Client: What is the target, and where does the binder sit?

Consultant: It is a deazaflavin-dependent oxidoreductase of the nitroreductase family, from Pseudonocardiaceae. The 63-residue minibinder lays two helices and a tail across a site made of helices, strands and loops. All structures and outcomes here are computed, not measured.

Client: The target sequence is: MADRYSDPDMGSWNAKITAEFRAGHGKVGGVFADVPLLLLTTVGARSGREFTTPLGYLPDGDRRIIFATNGGQARNPAWYHNLLAQPQVRIEVGTGTQIEEYVCTATVLTGAERDAFWNEQESRAPVFAEYKSKTDRLIPVIALA

The starting binder is: GPENDPFAMDPDQMVRRYLELRARKEAGEAGRGEPLTPEEERLFARLAAHLAANNYSPPSQYQ

Modelled complex:
């Protein structure tokens, strides 16, 4: 991550996912075929500009749960800091036939509730155990409602 | 080495390695190359899982 994106493939990767998400009304193929995805738009904490990031999520009734794993990096992702500064965020979710847009309030989950969602996600996607093992930070878990 | 450990890769390196292994796997299955080794199969599955998790921050110019 500290190395650059020279043909910013992860930036390009996220841009390709975002474009495919929008063109496919929330459906993205390949490694994402079975992954619930949303587009999260946050307001940059310093710039005031909007930034859009495709993220996997865990559905929970009216809420959608996202995880600030940042690939196991030691630092929290920028979108986490953005939503702390401005918790009113926008999401795009899709049905495969249309995209629905919502304004949500982001809430950082704590304690036993945070742990329950972490454990559920880890059981569904074992790679999350690797992220936990690679960092000393408590990875934030956020509810979007 | 670093080329075989997703945690030693930045996201760009992960994508390049994943696509390279996917192409080689497809070619081997079609009889046009060597099959992936067991180590390469494990790496391919790990890279797929990391990319599917899709939880990386955009580059700093988006802040």
């Amino acid at each position: 991550m500290a190395d650059r994106y020279s043909d910013p493939d992860m930036g390009s990767w996220n841009a390709k996912i975002t474009a495919e998400f929008r063109a496919g009304h929330g459906k993205v193929g390949g490694v994402f075929a079975d992954v619930p995805l949303l587009l999260l738009t946050t307001v940059g904490a310093r710039s005031g500009r909007e930034f859009t990031t495709p993220l996997g999520y865990l559905p929970d009734g009216d809420r959608r749960i996202i995880f600030a794993t940042n690939g196991g990096q030691a630092r929290n992702p920028a979108w986490y800091h953005n939503l702390l500064a401005q918790p009113q965020v926008r999401i795009e979710v899709g049905t495969g036939t249309q995209i629905e847009e919502y304004v949500c309030t982001a809430t950082v989950l704590t304690g036993a509730e945070r742990d329950a969602f972490w454990n559920e996600q880890e059981s569904r996607a074992p790679v999350f155990a690797e992220y936990k093992s690679k960092t000393d930070r408590l990875i934030p878990v956020i509810a979007l409602a | 080495g670093p080329e075989n450990d997703p945690f030693a890769m930045d996201p760009d390196q992960m994508v390049r390695r994943y696509l390279e292994l996917r192409a080689r796997k497809e070619a081997g299955e079609a009889g046009r190359g060597e099959p992936l080794t067991p180590e390469e199969e494990r790496l391919f599955a790990r890279l797929a899982a990391h990319l599917a998790a899709n939880n990386y921050s955009p580059p700093s110019q988006y802040q």

What do F7N, A23E and Q61D do?

Consultant: Binder Phe7 lies against target Glu130, Tyr131 and Lys134, Ala23 has no lasting contact, and Gln61 grazes target Phe51. The variant is a better predicted binder and is carried forward. Asn7 hydrogen-bonds to target Glu130 and Asp61 settles against Phe51, though no mutation can be credited alone.

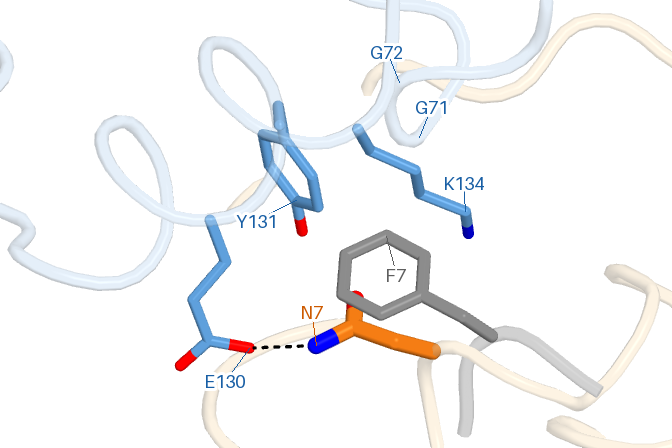
F7N near target Glu130, Tyr131 and Lys134, with the old side chain gray, the new orange and target residues blue. The close-ups each come from a single predicted structure, whose polar contacts are dashed; a bond that most other predictions lack is treated as absent in the text.

Client: And L51F, A53M, N54I and P58K?

Consultant: Leu51 touches target Trp13, Ala53 skims target Phe128, Asn54 bonds to target Pro54's backbone, and Pro58 meets target Met10. This is a large predicted loss, with no reliable pose. The added bulk may crowd the site.

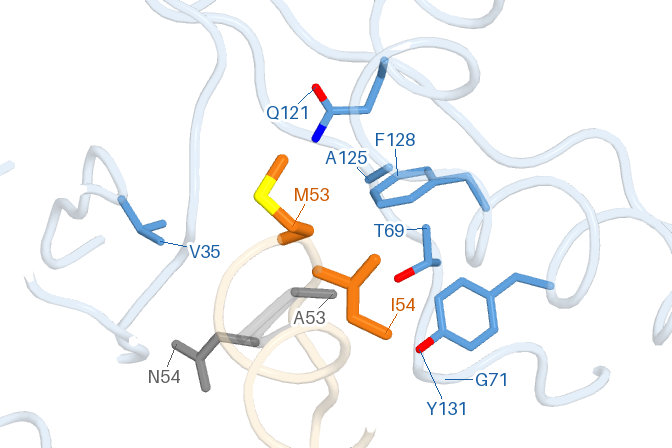
N54I and A53M near target Thr69, Phe128 and Tyr131.

Client: What about V15L alone?

Consultant: Val15, in the first helix, rests on target Pro8, Asp9, Met10 and Trp13. Predicted binding is about the same, so valine stays. Leucine reaches the same residues, suggesting either aliphatic side chain fits.

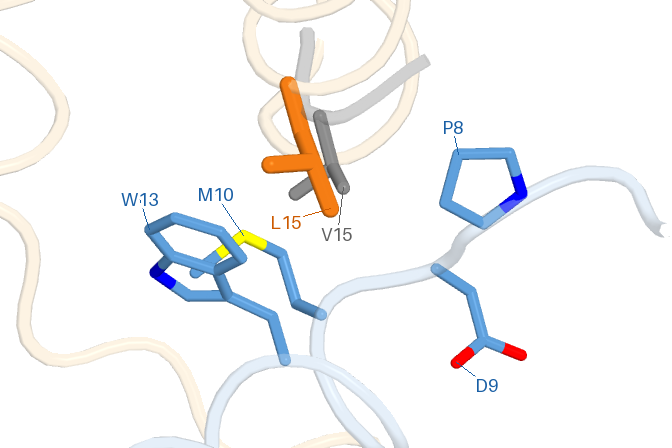
V15L beside target Pro8, Asp9, Met10 and Trp13.

Client: N7D, N54P, D61Q and Q63R?

Consultant: Asn7 bonds to target Glu130 and Asn54 to target Pro54, while Asp61 and, faintly, Gln63 touch target Phe51. The variant is a far poorer predicted binder and cannot be placed confidently. Proline may distort the tail, and Asp7 may repel target Glu130.

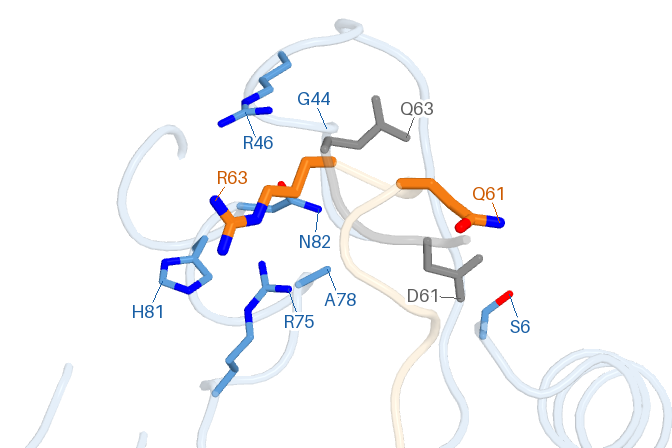
Q63R and D61Q near target Arg46, Arg75 and His81.

Client: How about V15A, R46V, A49S and N55Q?

Consultant: Val15 covers target Met10, binder Arg46 forms a salt bridge with target Glu130, Ala49 brushes target Val127, and Asn55 hydrogen-bonds to target Thr69, Asn70 and Gly71. A large predicted loss follows, leaving the pose uncertain. Giving up packing and a charge pair together could contribute.

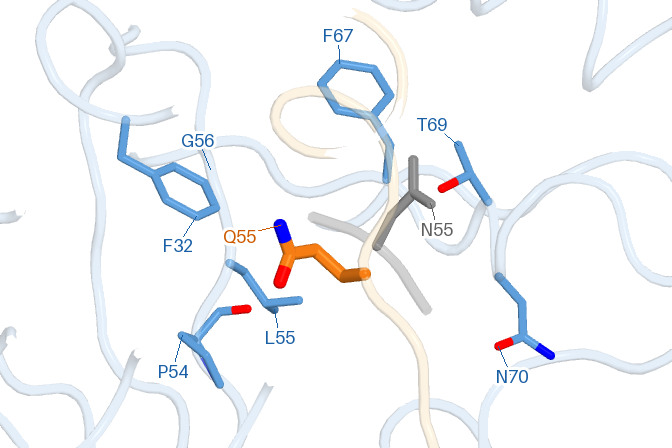
N55Q among target Phe67, Thr69 and Asn70.

Client: V15Y, E23V, P59I and Q63W?

Consultant: Only Val15 has firm contacts, around target Met10; Gln63 skims the surface, and Glu23 and Pro59 lack steady partners. This is a much poorer predicted binder, without a dependable pose. Perhaps the aromatic rings are too large.

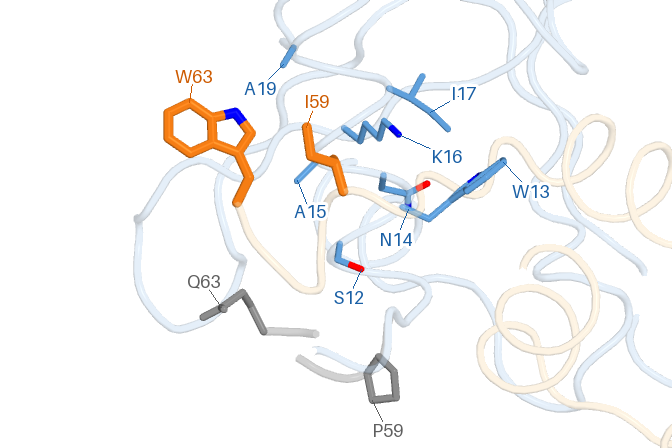
Q63W and P59I with target Trp13, Asn14 and Lys16.

Client: What does Y56M do?

Consultant: Tyr56, in the tail, lies on target Met10 and Asn70, its backbone bonded to target Asn14. The mutation brings a predicted gain and is kept. Met56 retains those contacts and adds target Gly71, possibly because a flexible chain fits more closely.

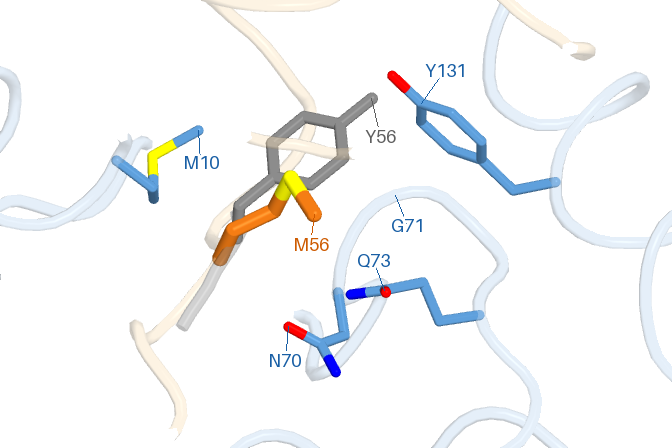
Y56M beside target Met10, Asn70 and Gly71.

Client: And V15L, A53S, N54M and M56Y?

Consultant: Val15 and Met56 both touch target Met10, Ala53 meets target Phe128 and Tyr131, and Asn54 now has no stable partner. The variant is a far better predicted binder and becomes the best design so far.

Met54 lies against target Met10, and its backbone hydrogen-bonds to target Thr69, Asn70, Gly71 and Tyr131. Ser53's backbone also bonds to Thr69, and binder Ser57 and Tyr62 gain bonds to target Trp79 and Asn70 respectively. The tail seems to reseat itself. Earlier, V15L was neutral and methionine beat tyrosine at 56, which points toward positions 53 and 54, but neither is isolated.

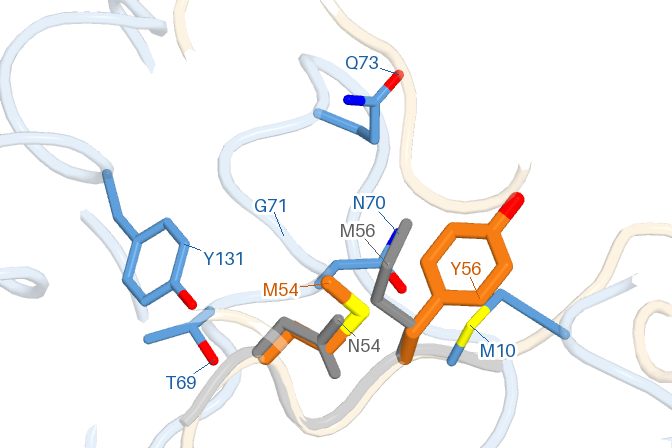
N54M and M56Y near target Met10, Thr69 and Asn70.

Client: H50L, N55Y, Y56L and Y62F?

Consultant: His50 hydrogen-bonds to target Glu130 and Tyr131, Asn55 now to the backbone of target Gly56 and Phe67, and Tyr62 to target Asn70, which Tyr56 also touches. The predicted loss is large, and no trustworthy pose emerges. Removing several hydrogen-bonding groups is a plausible cause.

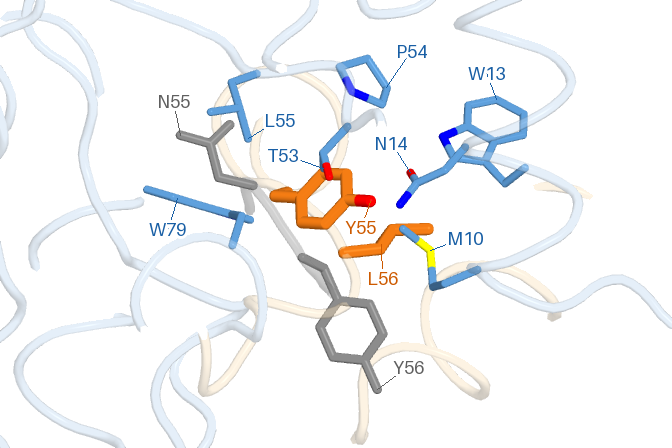
N55Y and Y56L with target Met10, Leu55 and Trp79.

Client: What about D12N, L15V, S53A and D61E?

Consultant: Asp12 and Leu15 contact target Asp9 and Met10, Ser53 bonds to target Thr69, and Asp61 touches target Phe51. Predicted binding hardly changes, so none is kept. These conservative swaps preserve most contacts, including the Thr69 bond, which uses the binder's backbone.

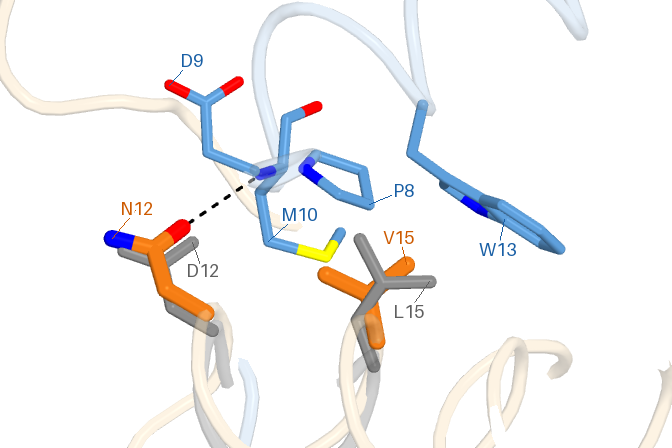
L15V and D12N beside target Asp9, Met10 and Trp13.

Client: M54Y by itself?

Consultant: Met54 rests on target Met10 amid its backbone bonds. Tyrosine makes a far poorer predicted binder. Most of those bonds survive, but the one to target Tyr131 goes, and binder Tyr56 and Ser57 lose contacts with target Asn70. The rigid ring probably displaces the neighboring tail.

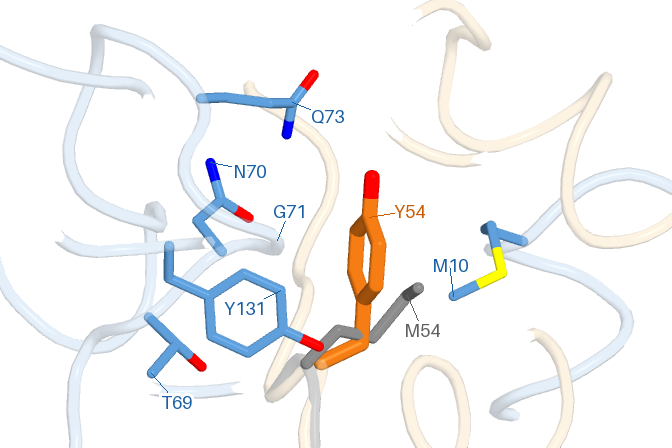
M54Y among target Met10, Asn70 and Tyr131.

Client: M9I, L15P, L19P and N55R?

Consultant: Met9's backbone bonds to target Lys134, both leucines touch target Pro8, and Asn55 sits against target Leu55. The result is a large predicted loss with an unresolved pose. Prolines likely disrupt the first helix, and arginine may not fit.

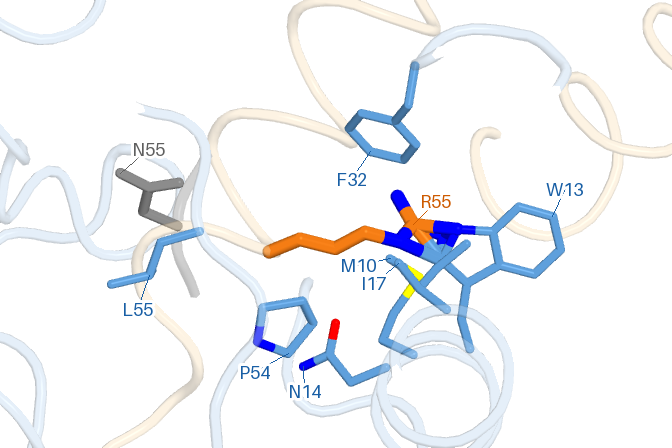
N55R near target Trp13, Phe32 and Leu55.

Client: And A49L?

Consultant: Ala49, in the second helix, only grazes target Val127 and Tyr131. The prediction is essentially level, so alanine remains. Leucine leans on Val127 while binder Ala52 loses target Val31, perhaps an even trade.

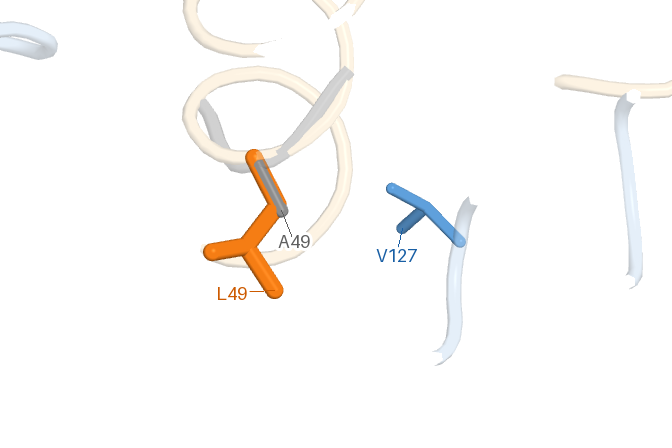
A49L beside target Val127.

Client: D12H, A48V, A49Y and Y62K?

Consultant: Asp12 touches target Asp9, Ala48 target Val31, and Ala49, lightly, target Val127. Tyr62 nestles among target Arg75, Pro77, Ala78 and His81. This variant is a much poorer predicted binder. The first three positions keep their contacts, but Lys62 merely brushes target Phe51, making the missing ring the likeliest, though unproven, cause.

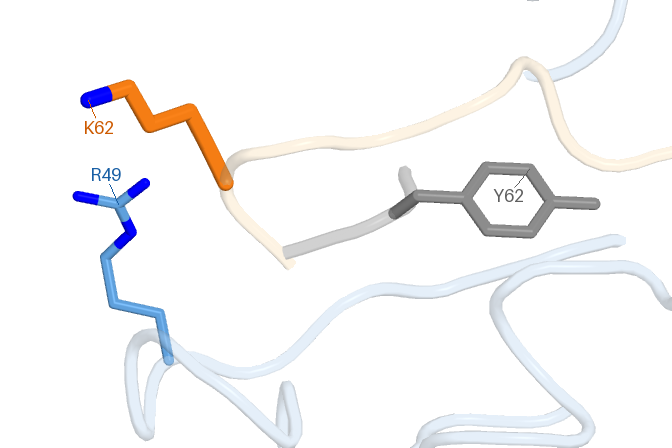
Y62K with target Arg49.

Client: How about D12L, R46F, M54Q and N55D?

Consultant: Asp12 and Met54 contact target Met10, binder Arg46 pairs with target Glu130, and Asn55 bonds to target backbone. There is a large predicted loss and no credible pose. The salt bridge is forfeited, and aspartate cannot donate hydrogen bonds as asparagine does; either could matter.

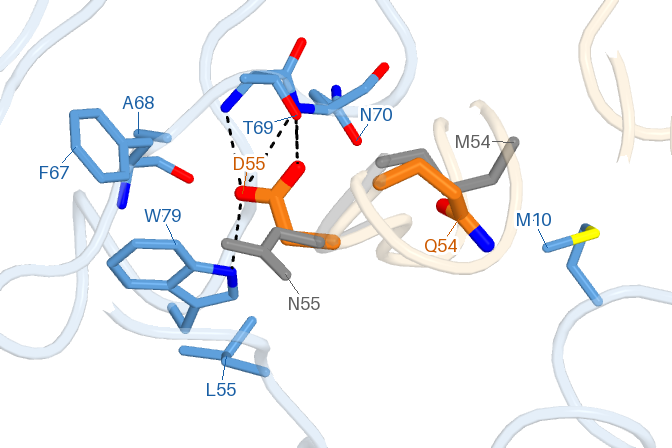
N55D and M54Q near target Met10, Phe67 and Trp79.

Client: What does Q63D do?

Consultant: The terminal Gln63 hydrogen-bonds to target Ser47 and Arg49. It yields neither a predicted gain nor a loss, and glutamine stays. Aspartate bonds to Ser47 but not Arg49, and added contacts with target Gly44 and Arg46 may compensate.

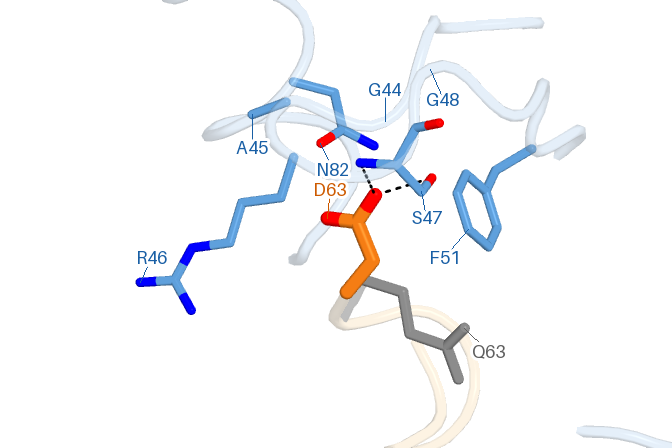
Q63D beside target Gly44, Arg46 and Ser47.

Client: H50N, N55V and Y56Q?

Consultant: His50 engages target Glu130 and Tyr131, Asn55 target Gly56 and Phe67, and Tyr56 target Met10. The variant is a far poorer predicted binder, with no convincing placement. Valine cannot replace asparagine's side-chain bonds, though losing either ring may also count.

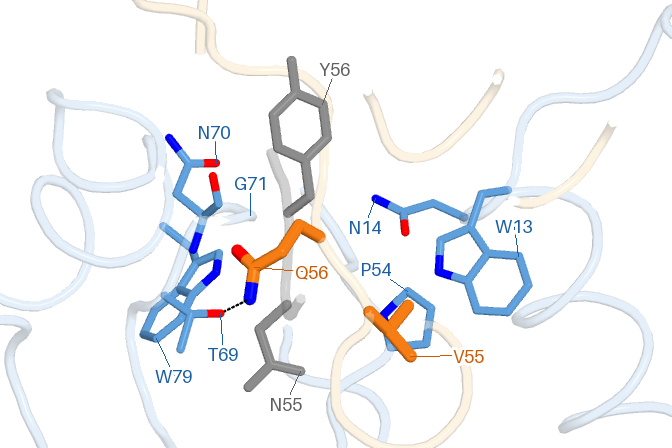
N55V and Y56Q near target Asn14, Asn70 and Trp79.

Client: Which design is best overall?

Consultant: The one carrying F7N, V15L, A23E, A53S, N54M and Q61D, a far better predicted binder than the start: GPENDPNAMDPDQMLRRYLELRERKEAGEAGRGEPLTPEEERLFARLAAHLASMNYSPPSDYQ

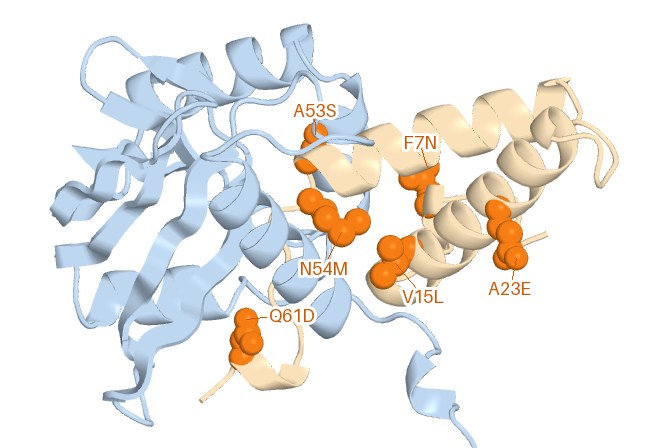
The whole complex, with the target pale blue, the binder pale orange and changed side chains as orange spheres.

Client: So what does this target want?

Consultant: The predictions favor a tail whose backbone hydrogen-bonds along target Thr69 to Gly71, with flexible methionine at binder position 54, a small amide at 55 and tyrosine at 62. On the helices, they favor valine or leucine at 15 against target Met10, with His50 and binder Arg46 facing target Glu130. Positions 49, 56 and 63 allow some variation.

They disfavor tyrosine at 54 and, less certainly, helix prolines or replacing binder Arg46, His50, Asn55 or Tyr62, since those changes always come with other mutations.